# Fitting a minibinder to a DUF4274 protein

A surface that mixes oily and charged side chains poses an awkward problem: a binder has to cover the hydrophobic parts without stranding polar groups away from water. The target here, a DUF4274 domain-containing protein from Alphaproteobacteria, presented such a mixture on a mostly helical site.

Target sequence: MEEDYQKLRGGWADGDREREHALHLLFLAWMHWADPSSVTGMTDDPEAAELWNAIFDHFGGEESADTEFLYVAAIMATVTPWGFGGEEKYWVAAAERMETRAVCLDPGGFAPGTFEGRGDYGEYFAHQSRRRAEALSNEKGGA

Starting minibinder, 94 residues: SNVHKRARVNVNKDGILSAEAELDGDTLTVTVTTDEDEFEYFYVRIFDEDGNVVFQGFIKASPVDGEIVLTFEVENPTRVTMRVDLLFIEIVLR

Computed backbone of the complex, before any changes:
């Protein structure tokens, strides 16, 4: 993770705005400030939170039309709502809004294989996307 | 003398059945019982008796015979929280 993070961070600083690179960098920046553990092998980067916000804004934030971006941002805010600055309750609510918007844009969730072959980013969100689709079905079915 | 504490919570949601924490000295073992056969990503936080975070981070783990076993070397843990997707699990060691 650390090597990929530094490579993508450098590209972003040099003006690289390729969507796939930006999505992976968003995830890796999140892992930098959310998870300093030995499991990831990542180092502390005091700029990681600012970088995350810059990429979040690059995609249009909560108003984005990019369904995948909204989904992954919603998960990050759900998992660590205390870490984005401001009030935790704000980010819990923002995660709900982004998830709702992502479902509205793509009600069936992601096709099988959407996250295959996309490194650590794809591995994390492939698993999470299955659980989110199941949770949404149960919630709607039970409501 | 050795410190030994155990606490368990029933979850029964999103494929997680239960979670148990067992403290033996400075070794904390967290066992998550699941009906899934794929790996999980947990965001784990461990707090001491003063409320300090003595561990936080992601744990990627796969179940073996329906159990995910996580082991930590931490001083005086009193509370473990775990987040996965929309699920929040809290175990309090008395």
């Amino acid at each position: 993770m650390e090597e990929d993070y530094q490579k993508l961070r450098g590209g972003w600083a040099d003006g690289d705005r390729e969507r796939e690179h930006a999505l992976h960098l968003l995830f890796l920046a999140w892992m930098h400030w959310a998870d300093p553990s030995s499991v990831t092998g990542m180092t502390d980067d005091p700029e990681a939170a600012e970088l995350w916000n810059a990429i979040f804004d690059h995609f249009g934030g909560e108003e984005s039309a990019d369904t995948e971006f909204l989904y992954v941002a919603a998960i990050m805010a759900t998992v660590t709502p205390w870490g984005f600055g401001g009030e935790e309750k704000y980010w819990v609510a923002a995660a709900e809004r982004m998830e709702t918007r992502a479902v509205c844009l793509d009600p069936g969730g992601f096709a099988p294989g959407t996250f295959e072959g996309r490194g650590d980013y794809g591995e994390y969100f492939a698993h999470q996307s299955r659980r989110r689709a199941e949770a949404l079905s149960n919630e709607k079915g039970g409501a | 003398s050795n410190v030994h504490k155990r606490a368990r919570v029933n979850v029964n949601k999103d494929g997680i059945l239960s979670a148990e924490a067992e403290l033996d000295g400075d070794t904390l073992t967290v066992t998550v019982t699941t009906d899934e056969d794929e790996f999980e990503y947990f965001y784990v936080r461990i707090f001491d008796e003063d409320g300090n975070v003595v561990f936080q981070g992601f744990i990627k783990a796969s179940p073996v015979d329906g159990e995910i076993v996580l082991t930590f070397e931490v001083e005086n843990p009193t509370r473990v929280t775990m987040r996965v997707d929309l699920l929040f699990i809290e175990i309090v060691l008395r």

All structures and outcomes below came from computation, not from laboratory measurement. A script chose the substitutions, and each mutant was built on and compared with the best design so far, called the current lead. The starting design had no reliably predicted position on the target.

## Arg83→Tyr

Replacing Arg83 with tyrosine on the binder's seventh strand improved the modelled interface. The binder now took up a defined position, with the new ring against target Thr78 and Val79 and a hydrogen bond to the Thr78 backbone. Tyrosine's combination of a flat face and a polar tip probably suited this spot. The mutant became the current lead.

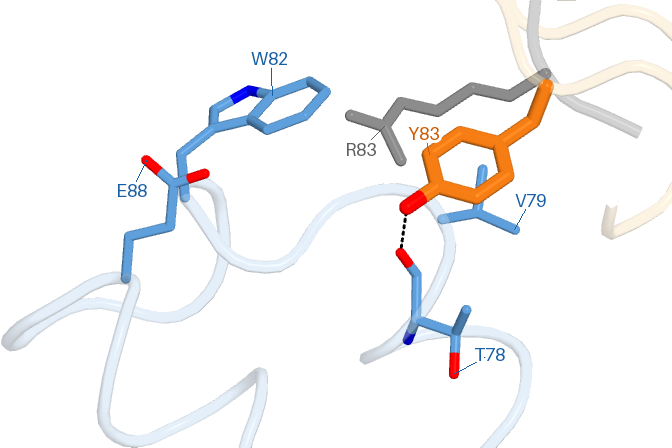
Arg83→Tyr near target Thr78, Val79 and Trp82, with the old side chain gray, the new one orange and target residues blue. In every panel, a dashed line is a polar contact in that particular model; some don't hold up in repeat predictions, and the text doesn't count them.

## Tyr43→His

On strand 4, Tyr43→His was predicted to strengthen binding and was kept. Tyrosine had rested on target Ala34, Val79, Thr80 and Trp82. The smaller histidine retained Val79 and Thr80, met Trp30 and hydrogen-bonded to Tyr124, suggesting a good match for a partly polar patch. Elsewhere, binder Arg45 gained a salt bridge to target Glu88, while binder Asp14 and Phe58 lost contact with target Arg131 and Trp30, respectively.

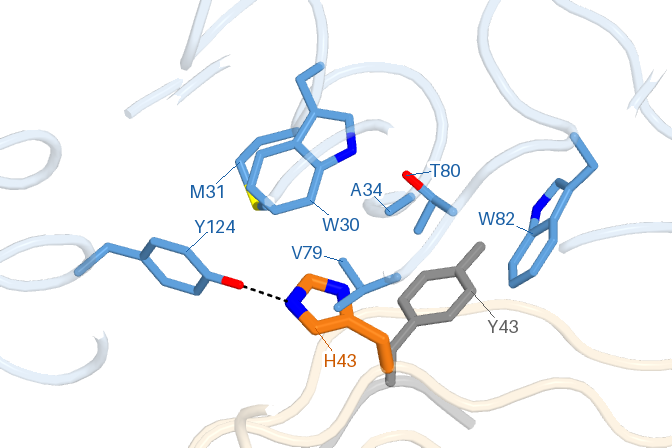
Tyr43→His among target Trp30, Ala34, Val79, Thr80 and Tyr124.

## Phe39→Trp

The loop substitution Phe39→Trp was predicted to be tolerated, with no real gain. Phenylalanine lay against target His127, and the larger indole also reached Glu123. That extra coverage apparently added little, and the current lead stood.

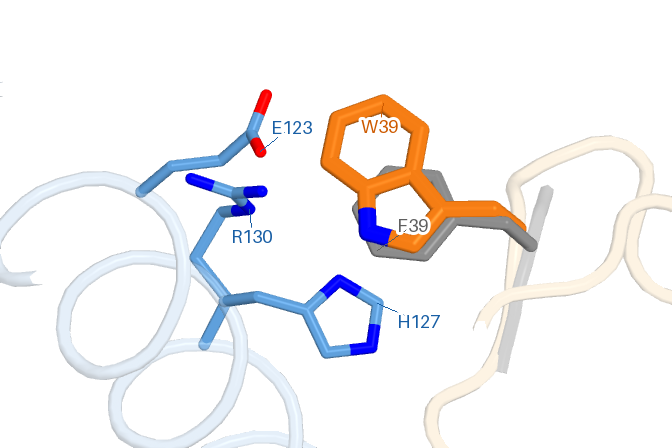
Phe39→Trp beside target Glu123, His127 and Arg130.

## Phe58→Ile

The Phe58→Ile mutant, altered on strand 5, was predicted to bind more tightly and became the current lead. Where phenylalanine had touched target Met31 and Tyr124, isoleucine settled against Trp30 and Ala34. A compact, branched side chain may have fitted this hydrophobic patch better than a broad ring. Binder Phe55 also picked up target Val39, although binder Leu86 left target Gln128.

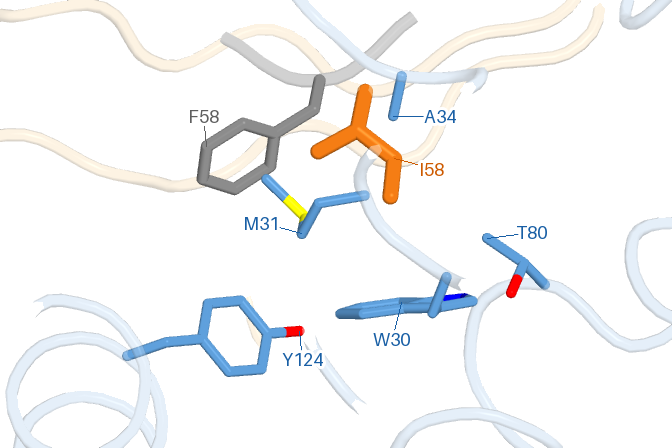
Phe58→Ile with target Trp30, Met31, Ala34 and Tyr124.

## Phe39→Tyr

Adding a hydroxyl through Phe39→Tyr left the modelled interface about as good as before, and the substitution was not adopted. The loop residue stayed on target His127 and gained a backbone hydrogen bond with Arg131, while binder Phe55 lost target Val39. These changes may have offset each other.

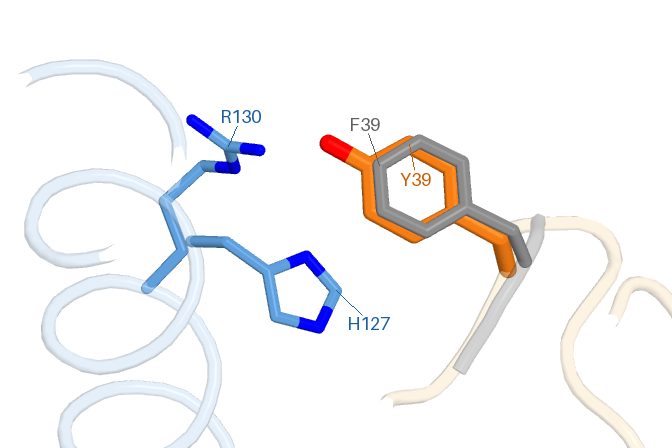
Phe39→Tyr next to target His127 and Arg130.

## Ile58→Val

Trimming a carbon with Ile58→Val made little difference to predicted binding. Valine kept target Trp30 and exchanged Ala34 for Met31, and binder Phe55, on the same strand, reached target Pro36. Either branched side chain seemed adequate, and isoleucine stayed.

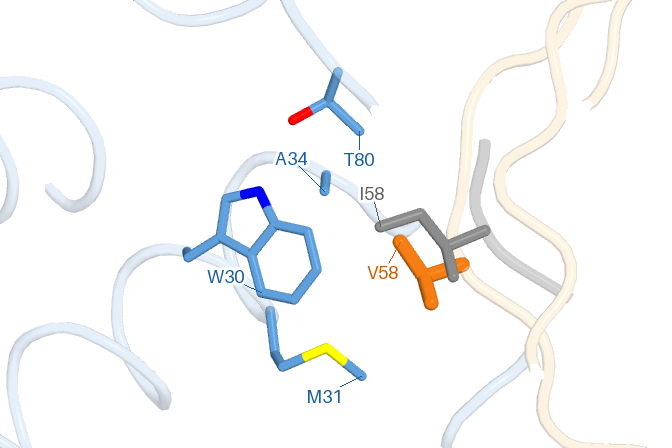
Ile58→Val near target Trp30, Met31 and Ala34.

## Glu38→Gln + Gly57→Phe + Lys60→Phe

Together, Glu38→Gln + Gly57→Phe + Lys60→Phe were predicted to weaken binding and were discarded. At loop position 38, a salt bridge to target Arg131 became a hydrogen bond. On strand 5, Phe57 gained contact with target Pro36, but Phe60 found no lasting partner where lysine had paired with target Glu123. Lost charge pairing was a plausible cause, though no substitution was tested alone.

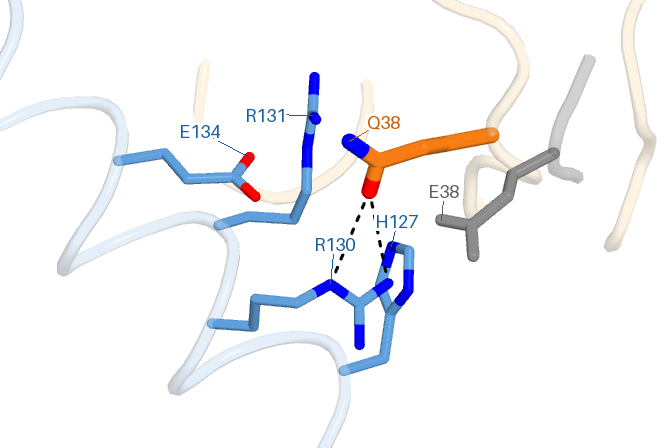
Glu38→Gln with target His127, Arg130, Arg131 and Glu134.

## Glu38→Asp + His43→Tyr + Tyr83→Phe

With Glu38→Asp + His43→Tyr + Tyr83→Phe, the modelled interface deteriorated, so the current lead was retained. The shorter acid switched from target Arg131 to Arg130. Tyr43 kept histidine's partners and added target Thr80 and Gln128. Phe83 still covered target Thr78 and Val79, but binder Lys60 lost its salt bridge to target Glu123. With so much preserved, the contacts did not clearly explain the decline.

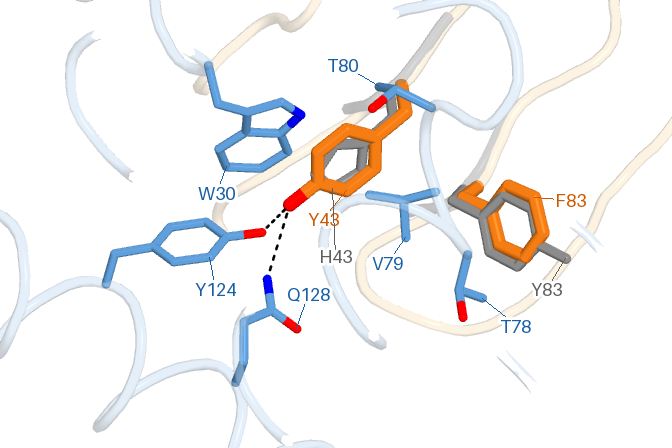
His43→Tyr and Tyr83→Phe among target Trp30, Thr78, Val79, Tyr124 and Gln128.

## Tyr41→Ser

Tyr41→Ser, on strand 4, was predicted to be severely damaging and was rejected. The tyrosine had lain against target Tyr124 and His127, and without it the binder could no longer be placed reliably. Serine offered a hydroxyl but neither the reach nor the aromatic surface, which suggested that the ring helped anchor the interface.

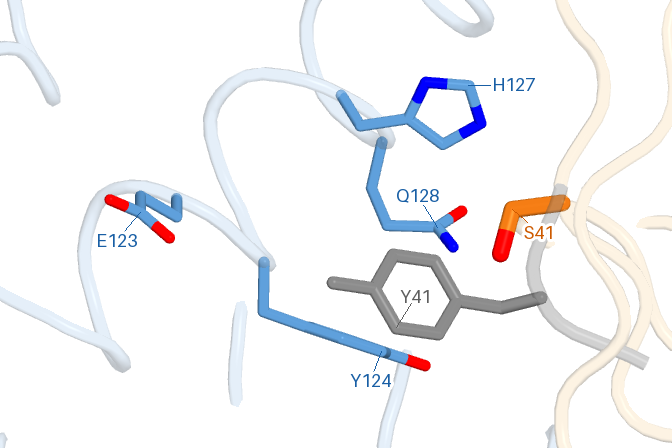
Tyr41→Ser with target Glu123, Tyr124, His127 and Gln128.

## Lys13→Tyr + Glu38→Trp + Phe55→Ile

The mutant carrying Lys13→Tyr + Glu38→Trp + Phe55→Ile was predicted to bind far more weakly and was dropped. In the current lead's loops, Lys13 had only grazed target Glu139, whereas Glu38 had formed a salt bridge with target Arg131. Phe55, on strand 5, had leaned on target Val39. No dependable arrangement emerged for the mutant, so neither its new contacts nor the responsible substitution could be identified.

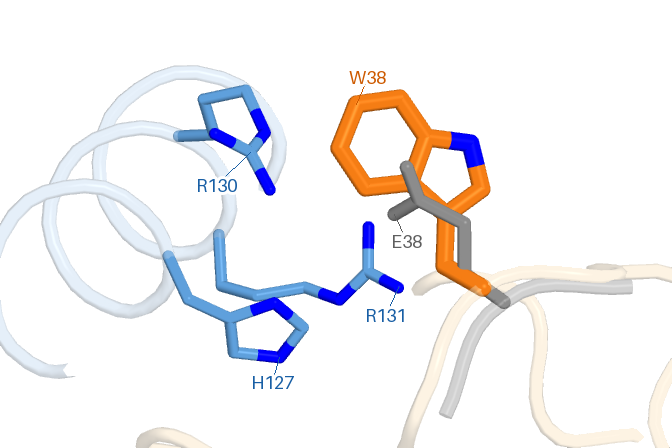
Glu38→Trp, overlaid on the earlier design's pose, with target His127, Arg130 and Arg131.

## Lys13→Tyr + Tyr41→His + Arg45→Trp

Under Lys13→Tyr + Tyr41→His + Arg45→Trp, the modelled interface deteriorated sharply, and none was kept. The binder again lacked a credible placement. Besides the peripheral Lys13, this set replaced the ring lying on target Tyr124 and His127 and the strand 4 arginine that met target Trp82 and Glu88. The serine result made losing Tyr41 a reasonable suspect, but the other substitutions could have contributed.

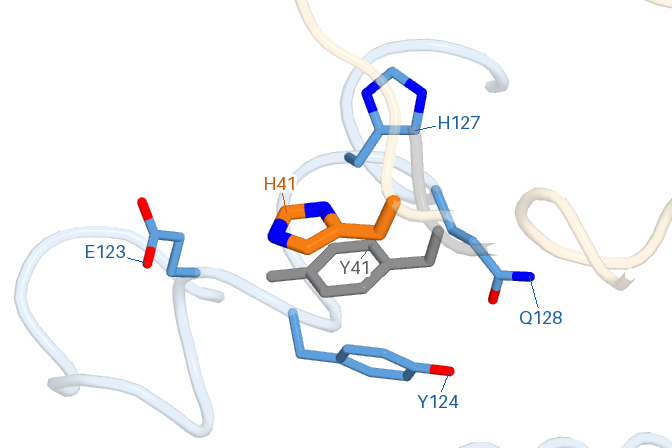
Tyr41→His with target Glu123, Tyr124, His127 and Gln128.

## Phe39→Tyr + Glu40→Phe + Gln56→Leu

The combination Phe39→Tyr + Glu40→Phe + Gln56→Leu was predicted to be advantageous, and all three entered the current lead. Tyr39 stayed on target His127 and added a backbone hydrogen bond with Arg131. On strand 4, Phe40 lay against that arginine in place of glutamate's salt bridge. On strand 5, Leu56 kept target Trp82 and traded Gly41 for Pro36, a natural partner for an oily side chain.

The gain came even though binder Glu38 lost its bridge to target Arg131 and binder Phe55 left target Val39. Since Phe39→Tyr alone had been neutral, new packing at binder position 40, 56 or both probably mattered.

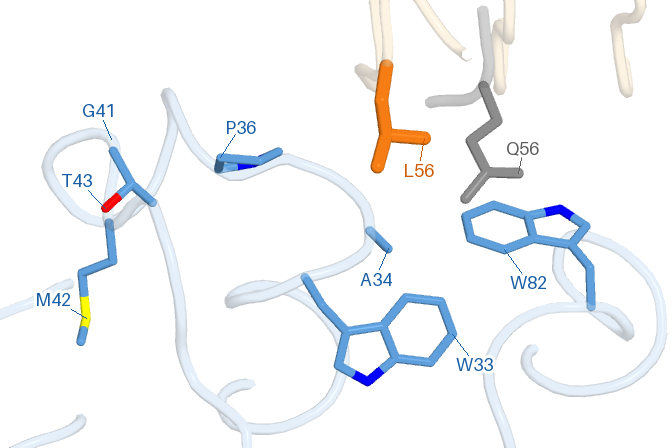
Gln56→Leu among target Trp33, Pro36, Gly41 and Trp82.

## Gly15→Ser

Predicted binding was essentially unchanged by Gly15→Ser, which was not carried forward. The loop glycine had no consistent partner, and serine merely brushed target Asn138. Binder Glu36 and Glu38 made new contacts with target Arg131, to no evident benefit.

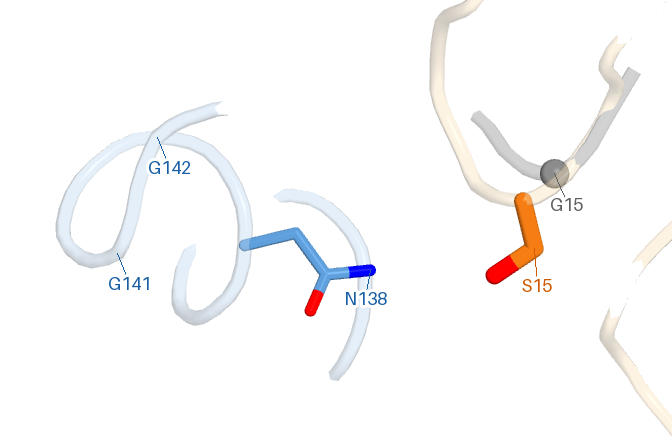
Gly15→Ser near target Asn138, Gly141 and Gly142.

## Arg45→Thr

Shortening a strand 4 side chain with Arg45→Thr was predicted to weaken binding, so arginine stayed. It had rested against target Trp82, which threonine scarcely reached. Arginine's long chain and flat, charged tip commonly pair well with an indole, and that fit was probably missed. A backbone hydrogen bond with target Arg131 also shifted from binder Tyr39 to Asp14.

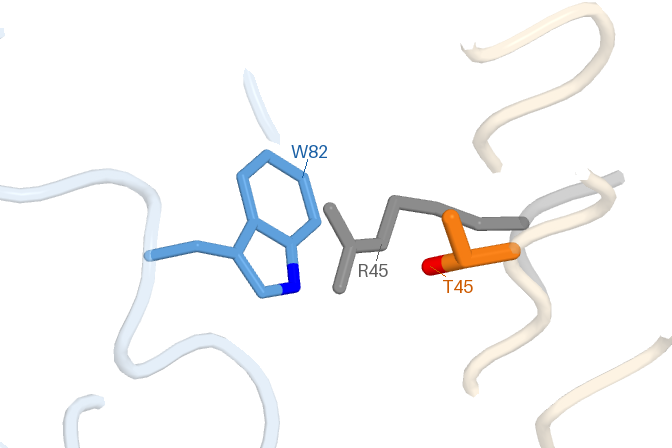
Arg45→Thr beside target Trp82.

## His43→Asn

On the same strand, His43→Asn was predicted to be damaging and was set aside. Asparagine held on to target Val79 but lost both the packing against Trp30 and the hydrogen bond to Tyr124. Although an amide can mimic some of histidine's hydrogen bonding, it seemed too small to span these neighbours.

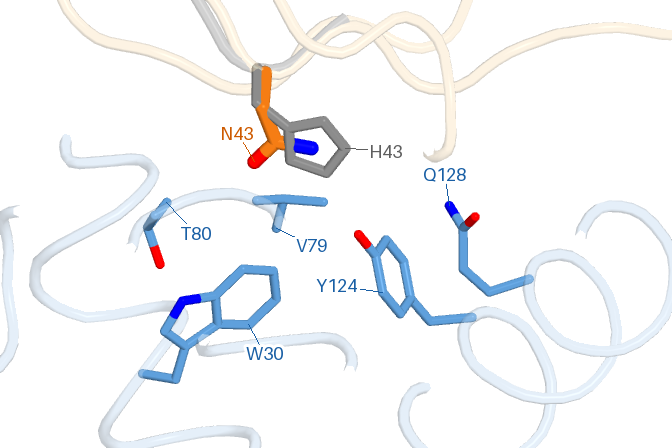
His43→Asn with target Trp30, Val79 and Tyr124.

## Glu36→Asp

Glu36→Asp, in a binder loop, was predicted to be tolerated but did not displace the current lead. Either acid formed a salt bridge with target Arg131. Aspartate also sat near the like-charged target Glu134, a possible cost, while binder Tyr39 gained a backbone hydrogen bond with target His127.

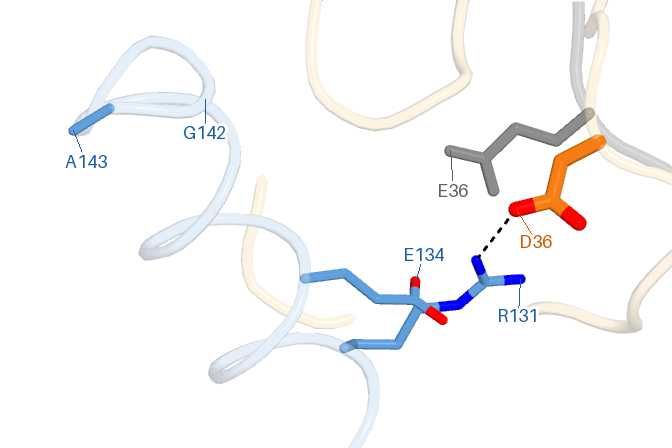
Glu36→Asp near target Arg131 and Glu134.

## Phe40→Leu

The modelled interface held steady with Phe40→Leu, and phenylalanine was retained. Leucine lay against target Arg131 as the ring had, suggesting that this strand 4 position did not need an aromatic group. Around the same arginine, binder Asp14 and Glu36 gained contacts while binder Tyr39 lost its backbone hydrogen bond.

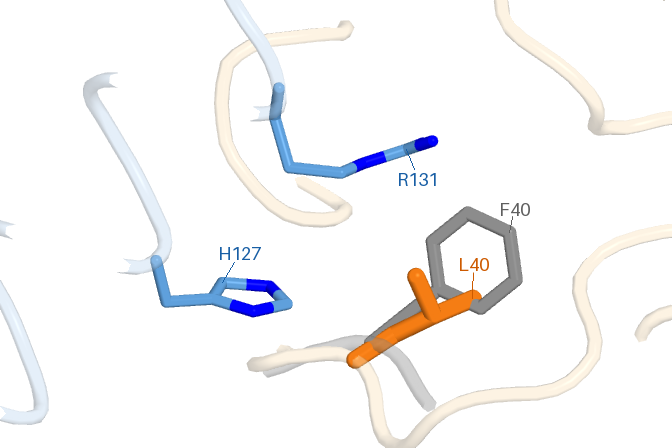
Phe40→Leu beside target His127 and Arg131.

## Asp14→Phe + Arg45→Phe + Gly57→Leu

The Asp14→Phe + Arg45→Phe + Gly57→Leu mutant was predicted to bind more weakly and was not kept. Loop residue 14 went from skimming target Ala135 to resting on Ala135 and Asn138. Phe45 retained target Trp82 and added Val79 and Thr80, while Leu57, like glycine before it, made only glancing contacts around target Asp35. The wider contact did not account for the decline, and the individual effects could not be separated.

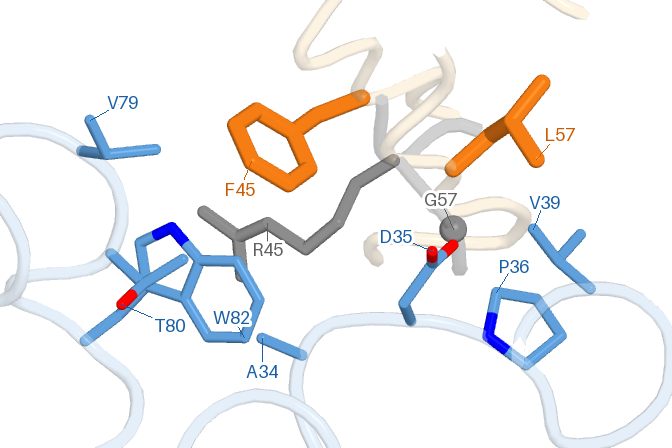
Arg45→Phe and Gly57→Leu with target Asp35, Pro36, Val79, Thr80 and Trp82.

## The resulting design

The best design overall carried Phe39→Tyr + Glu40→Phe + Tyr43→His + Gln56→Leu + Phe58→Ile + Arg83→Tyr. Its modelled interface was far better than that of the starting design and was predicted with confidence.

Final sequence: SNVHKRARVNVNKDGILSAEAELDGDTLTVTVTTDEDEYFYFHVRIFDEDGNVVFLGIIKASPVDGEIVLTFEVENPTRVTMYVDLLFIEIVLR

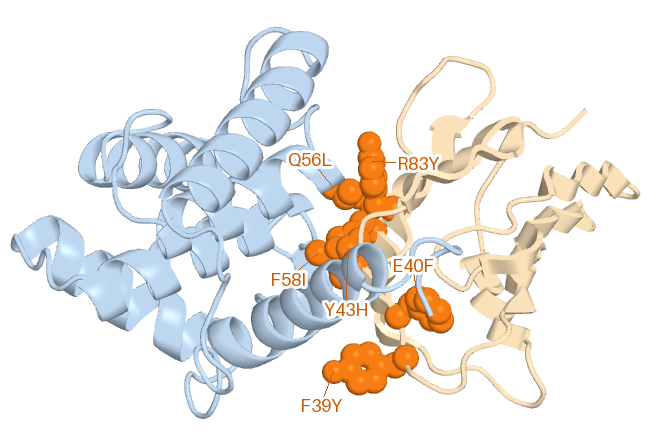
The whole final complex, with the target pale blue, the binder pale orange and side chains that differ from the start as orange spheres.

## What this target wants from a binder

The predictions favored a core of rings and branched hydrophobic side chains presented on strands. Binder Tyr41 lay on target Tyr124 and His127, binder His43 linked target Trp30, Val79 and Tyr124, and binder Tyr83 covered target Thr78 and Val79. At binder position 58, isoleucine or valine suited the patch around target Trp30. Target Trp82 was met by binder Leu56 and by the long side chain of binder Arg45.

Around that core, the favored design matched charges: binder Glu36 and Asp85 with target Arg131, binder Glu38 with target Arg130, and binder Lys60 with target Glu123. There was some latitude nearby, as the binder accepted either acid at position 36, phenylalanine, tyrosine or tryptophan at 39, and phenylalanine or leucine at 40.

The predictions disfavored small polar replacements at binder positions 43, 45 and especially 41. Most combinations that exchanged charged residues for bulky aromatics also fared poorly, and touching more of the target did not by itself improve predicted binding.